# Side-chain swaps in a nanobody against a GreA/GreB family elongation factor

The target is a GreA/GreB family elongation factor from Bacteroidota: MNNLKNQVVLSQEDYNLLTKHVKPTENNDNTMSLAYELGRAKILPQAEIPKDRVKINSVVEIKDLDTNIKTVLTIVPPEQADIKQQKISVLTPIGSALIGFKENDQVEWKMPAGLKKYKIIKVN

The starting nanobody, numbered sequentially along its chain: QVQLVESGGGLVQPGGSLRLSCAASGFDLDDAYMTWVRQAPGKGPEWIAVIILNYPSTRTDSTKGRFTISRDNAKNTLYLQMTSLKPEDTALYYCAKIKNTYEDYRIDYRGPGTQVTVSS

Here is the predicted structure of the unmutated complex.
Amino acid sequence: MNNLKNQVVLSQEDYNLLTKHVKPTENNDNTMSLAYELGRAKILPQAEIPKDRVKINSVVEIKDLDTNIKTVLTIVPPEQADIKQQKISVLTPIGSALIGFKENDQVEWKMPAGLKKYKIIKVN
Amino acid sequence: QVQLVESGGGLVQPGGSLRLSCAASGFDLDDAYMTWVRQAPGKGPEWIAVIILNYPSTRTDSTKGRFTISRDNAKNTLYLQMTSLKPEDTALYYCAKIKNTYEDYRIDYRGPGTQVTVSS
């Protein structure tokens, strides 16, 4: 599993938005939580975030590693969520699983119908 | 007025197949996250299949690839295709519209359900 081997990189702006809703923790009781990812994140100024990192407003192509189905979604602040436009809030389970990771990272996250594995194919 | 109405349940022998339908009104299925949930007597609800962001997923541990969720947006109808049915699949099956909140999914609206009974 690559989640813990992969560095999480966030802008200060994205970090601030996320921490309004989620308190970072160093407690490793649940390493598949946004709280844990925020506690270990590397924080950079927004201009220094590499282009291949998932940020708020990124258009991200992911591949489900169980089904090989690809989908494209846009990571947005909660108030901008729009299902028909494939805009998903960063605070949702899939949004939380992707934020701060990069192209070619493989991530795991709990979904309502079970554990899912994804690969980040492209970040725009 | 949001309304969900399930159909297609019934009595079936072990090994059989059923397709459940969920007719939706008051909202478009392509503007919603949807799930099938089953409720067996004396047990808590089990979320068995979801469609989130046009992306279907089924519970693999309890259904072991036997169930498939799909939808027909033109008919505004959600489906659950069940194959290789077993007695332990006996339950009330209902569809539900999901509200997506902070790191969680909660049921927003649900139908009354359709009974599936798998018995010799």

Every structure and outcome here is predicted, and none is measured.

## E103→I/Y105→I

Q: The template, meaning the best design so far, is initially the starting nanobody. Its CDR3 residue E103 hydrogen-bonds to the backbone of target L34 and L91, while its Y105 rests against target P93 and P112. What does E103→I/Y105→I do to binding?

A: It impairs predicted binding, and no reliable pose emerges. Isoleucine offers neither a carboxylate nor a ring, but the two losses cannot be separated here.

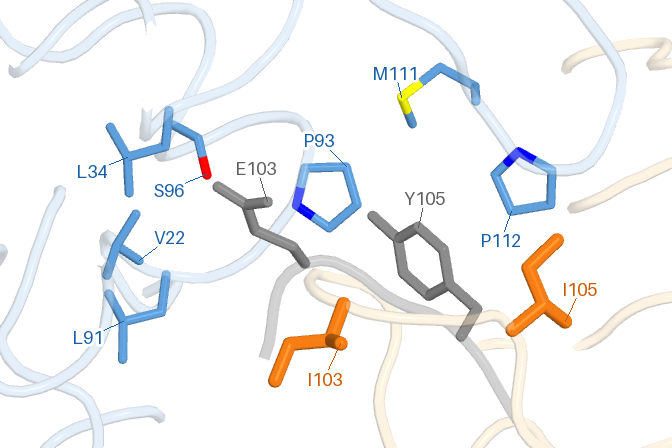
E103→I/Y105→I is laid onto the template's pose, with old side chains gray, new ones orange and target residues, including L34, L91, P93 and P112, blue. Dashes in these pictures mark polar contacts in a single prediction; some don't hold up in repeat predictions, and the text doesn't count them.

## Y55→D

Q: Binder Y55, in CDR2, hydrogen-bonds to target D64 and leans on target Y118. How does binding shift, if at all, with Y55→D?

A: Predicted binding hardly shifts, so the template stays. Aspartate touches target T71 and hydrogen-bonds to target Q86, while nearby binder contacts rearrange. These gains may offset the lost tyrosine contacts.

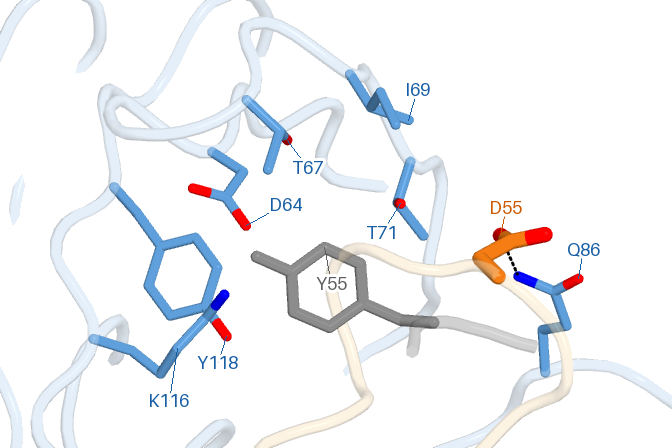
Y55→D is shown with target D64, T71, Q86 and Y118.

## Y105→I

Q: Binder Y105 lies against target P93 and P112. Does Y105→I alone retain, exceed or fall short of the template's binding?

A: It is predicted to fall short, with no dependable placement on the target. Aromatic rings stack well against proline, and a branched aliphatic chain probably makes a poor substitute.

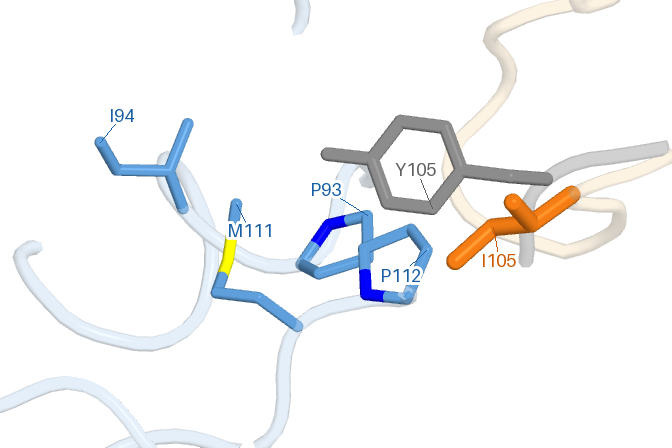
Y105→I is overlaid on the template's pose beside target P93, I94, M111 and P112.

## V50→Y/L53→D

Q: In CDR2, binder V50 grazes target A113, and binder L53 nestles among target L73, Q86 and I88. How should V50→Y/L53→D rank against the template?

A: Below it in predicted binding, and the pose is uncertain. Burying a charge in a largely hydrophobic patch is plausibly costly, though the bulky tyrosine could also be responsible.

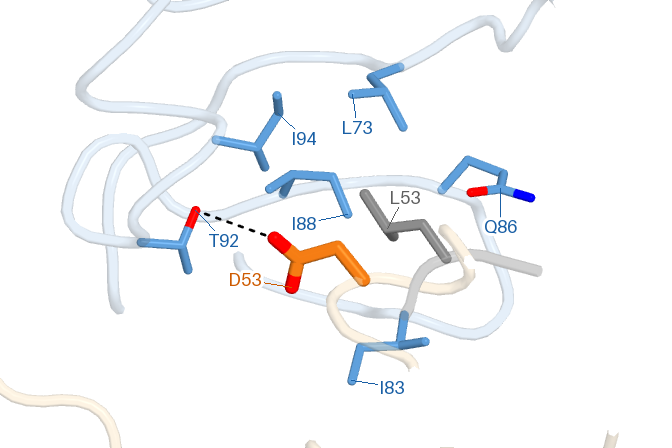
The L53→D swap appears among target L73, Q86, I88 and I94.

## Y55→R/T101→F

Q: Binder Y55 contacts target D64 and Y118, while T101 in CDR3 only brushes target L91 and T92. Where does Y55→R/T101→F land relative to the template?

A: Below it, according to the prediction. Arginine might seem a natural partner for target D64, but no trustworthy pose supports that pairing, and either swap could cause the drop.

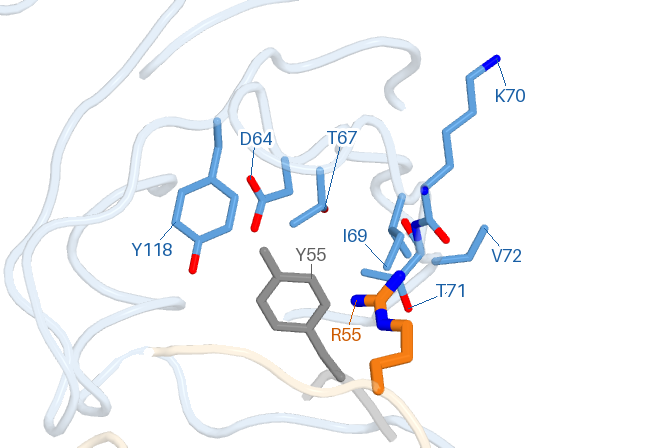
Y55→R is placed on the template's pose near target D64, I69, K70 and Y118.

## D104→M

Q: Binder D104, in CDR3, makes only glancing contact with target P93. What does D104→M do to binding?

A: It weakens predicted binding and leaves the pose unresolved. So faint a contact does not explain the loss, though the acidic side chain may help shape the loop.

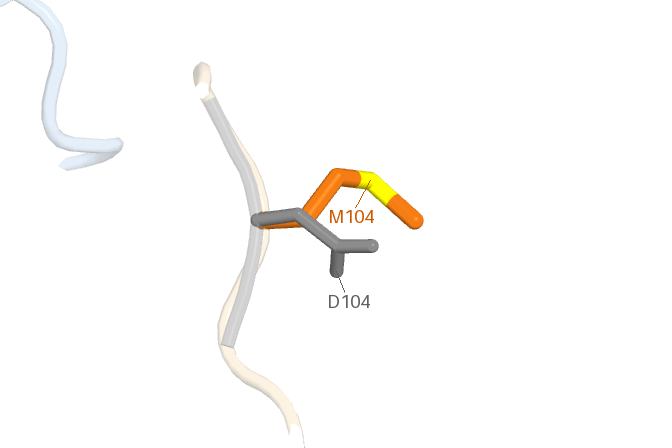
D104→M is shown with no target residue near enough to draw.

## D30→W/Y55→N

Q: Binder D30, in CDR1, touches target K84, and binder Y55 engages target D64 and Y118. Which way, if any, does binding move with D30→W/Y55→N?

A: Computed binding moves downward, without a convincing pose. Removing an acid beside a lysine could hurt, but neither swap is tested alone.

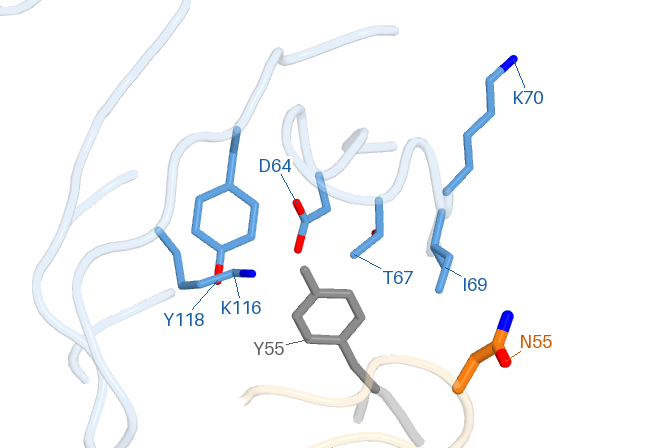
Y55→N is superimposed on the template's pose near target D64, I69 and Y118.

## A32→F

Q: Binder A32, in CDR1, just reaches target I83. Does A32→F match, exceed or fall short of the template's binding?

A: It falls short in the prediction, and its placement is unreliable. Although phenylalanine suits a hydrophobic neighbor chemically, there may be no room for a ring here.

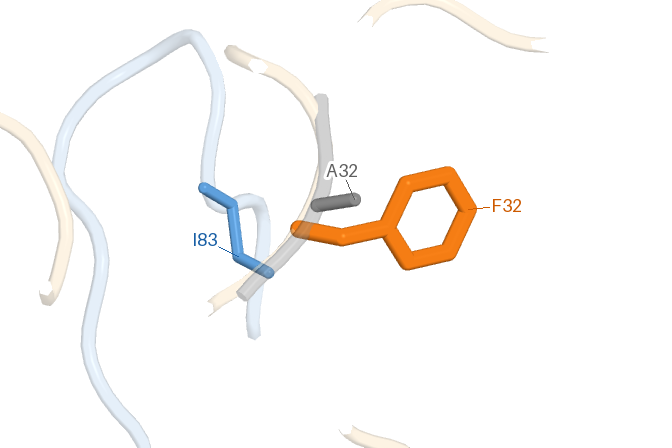
A32→F is shown beside target I83.

## D31→Y/Y105→L

Q: Binder D31 touches target K84 and lies near the like-charged target D82, while binder Y105 covers target P93 and P112. How does D31→Y/Y105→L rank against the template?

A: Lower in predicted binding, with no settled pose. Any relief of charge repulsion is apparently outweighed, though this pair cannot show what each swap costs.

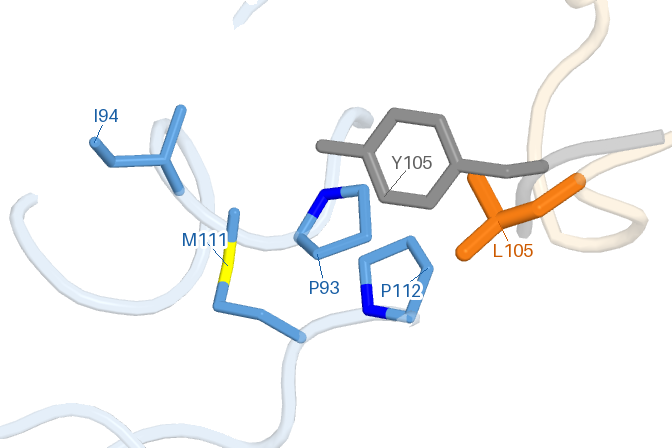
Y105→L is laid onto the template's pose beside target P93, M111 and P112.

## Y55→L

Q: Binder Y55 hydrogen-bonds to target D64 and sits against both it and target Y118. Where does Y55→L land relative to the template?

A: Far above it in predicted binding, and this design becomes the template. Leucine settles against target I69 and T71. Binder L53 gains a backbone hydrogen bond to target T71 and contact with target I94, and binder P56 meets target I69. A compact hydrophobic side chain seems to seat CDR2 more snugly than either tyrosine or aspartate does.

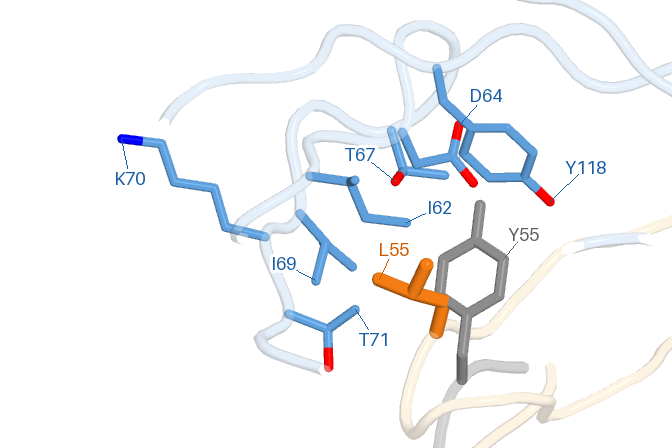
Y55→L is shown with target D64, I69, T71 and Y118.

## Y102→E

Q: In the template, which now carries L55, CDR3 residue Y102 rests on target L91. What effect does Y102→E have on binding?

A: It leaves predicted binding about unchanged, and the swap is not kept. Glutamate still touches target L91. Elsewhere, binder D30 gains a salt bridge with target K84, and binder N54 a backbone hydrogen bond to target Q86. This ring appears dispensable.

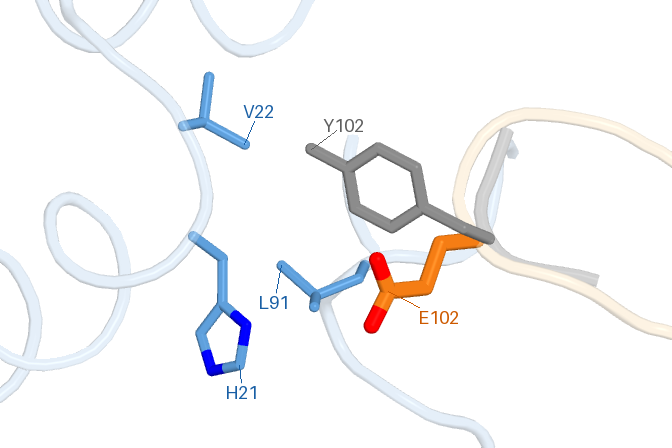
Y102→E appears beside target H21, V22 and L91.

## Y102→V

Q: Y102→V puts a smaller side chain in place of the binder tyrosine touching target L91. Does binding shift, and if so, how?

A: It shows no clear predicted shift, so tyrosine stays. Valine merely skims target V22, L91 and nearby residues, while binder D30 again pairs with target K84. Close packing at this position seems to contribute little.

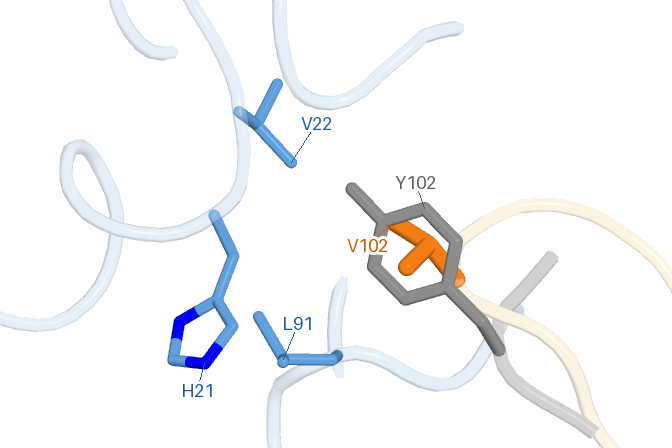
Y102→V appears beside target H21, V22 and L91.

## Y105→L

Q: Binder Y105 still lies against target P93 and P112. Does Y105→L on its own retain, exceed or fall short of the template's binding?

A: It is predicted to fall far short. Leucine reaches both prolines, but binder I52 loses target P112, and binder L53 loses target I94 and its backbone hydrogen bond to target T71. Given that isoleucine also fares poorly, the tyrosine may both cover the prolines and help hold CDR2 in place.

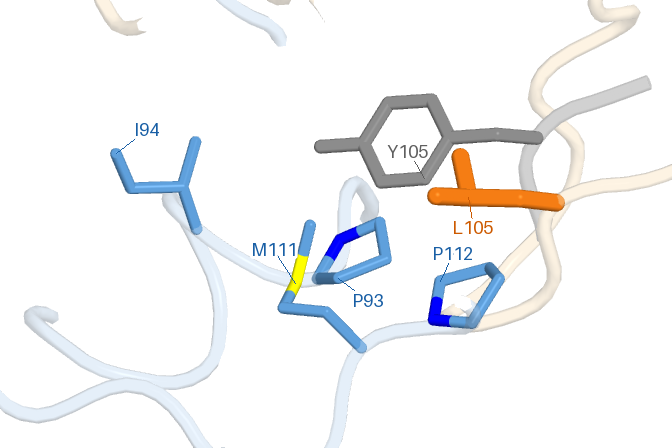
Y105→L is shown with target P93, I94, M111 and P112.

## D31→V

Q: Binder D31 remains against target K84 and close to the negative charge of target D82. How should D31→V rank against the template?

A: Below it in modelled binding. Valine keeps the lysine contact, but binder L53 loses target L73, and binder N54 loses a hydrogen bond to target Q86. Aspartate's attraction to the lysine may matter more than the nearby repulsion.

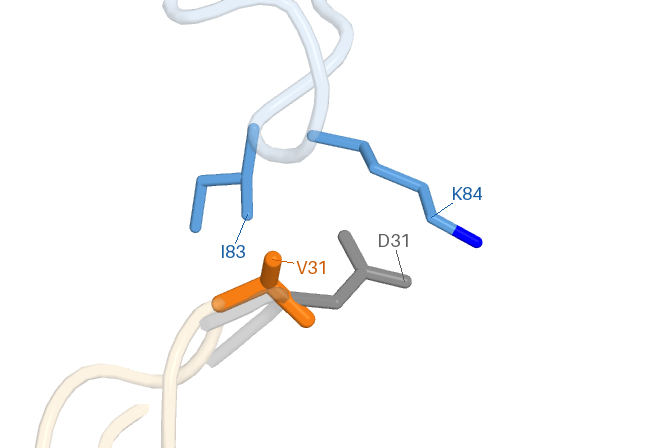
D31→V is shown beside target I83 and K84.

## N100→E/D104→E

Q: In the template's CDR3, N100 lightly brushes target T92, and binder D104 scarcely reaches target P93. Where does N100→E/D104→E land?

A: Above the template in predicted binding, so both swaps are kept. Binder E100 presses against target T92, binder E104 still only grazes target P93, and binder E103 regains its backbone-to-backbone hydrogen bond with target L91. Glutamate preserves the charge at 104 that methionine removes, and the longer chains may seat the loop better, but neither swap can be credited alone.

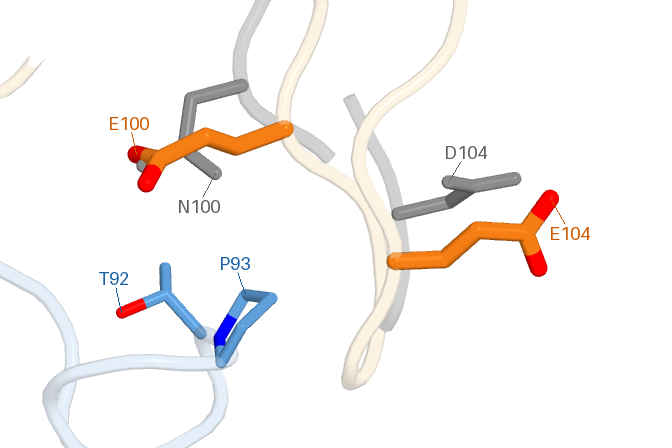
N100→E/D104→E is shown with target T92 and P93.

## Y55→L/N100→E/D104→E together

The best design overall carries these three swaps. Its predicted binding ranks far above that of the start, and its interface is modelled with moderate confidence.

Its sequence: QVQLVESGGGLVQPGGSLRLSCAASGFDLDDAYMTWVRQAPGKGPEWIAVIILNLPSTRTDSTKGRFTISRDNAKNTLYLQMTSLKPEDTALYYCAKIKETYEEYRIDYRGPGTQVTVSS

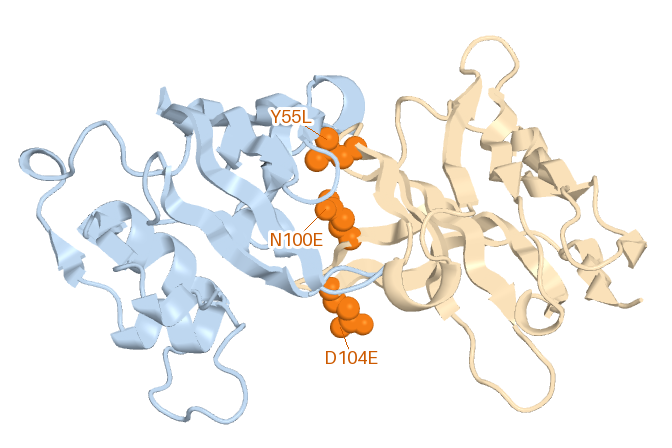
The whole complex shows the target in pale blue and the binder in pale orange, with Y55→L/N100→E/D104→E as orange spheres.

## What this target wants from a binder

The predictions favor a closely seated, largely hydrophobic CDR2. Binder L53 fits against target L73, I88 and I94, binder L55 against target I69 and T71, and binder I52 against target M111 and P112. Binder N54 adds hydrogen bonding to target Q86.

In CDR3, they favor tyrosine at 105 over target P93, M111 and P112, and glutamates at 100 and 104 taken together. Binder position 102 is tolerant, accepting tyrosine, glutamate or valine. In CDR1, aspartate at 31 is preferred to valine beside target K84. Binder Y33 and W47 supply aromatic contacts with target I83 and P112, respectively, though neither is varied here.

The predictions argue against isoleucine or leucine at binder position 105, phenylalanine at 32, and the hydrophobic swaps D31→V and D104→M. A charge at binder position 53 also looks unfavorable, although that evidence comes only from a paired swap.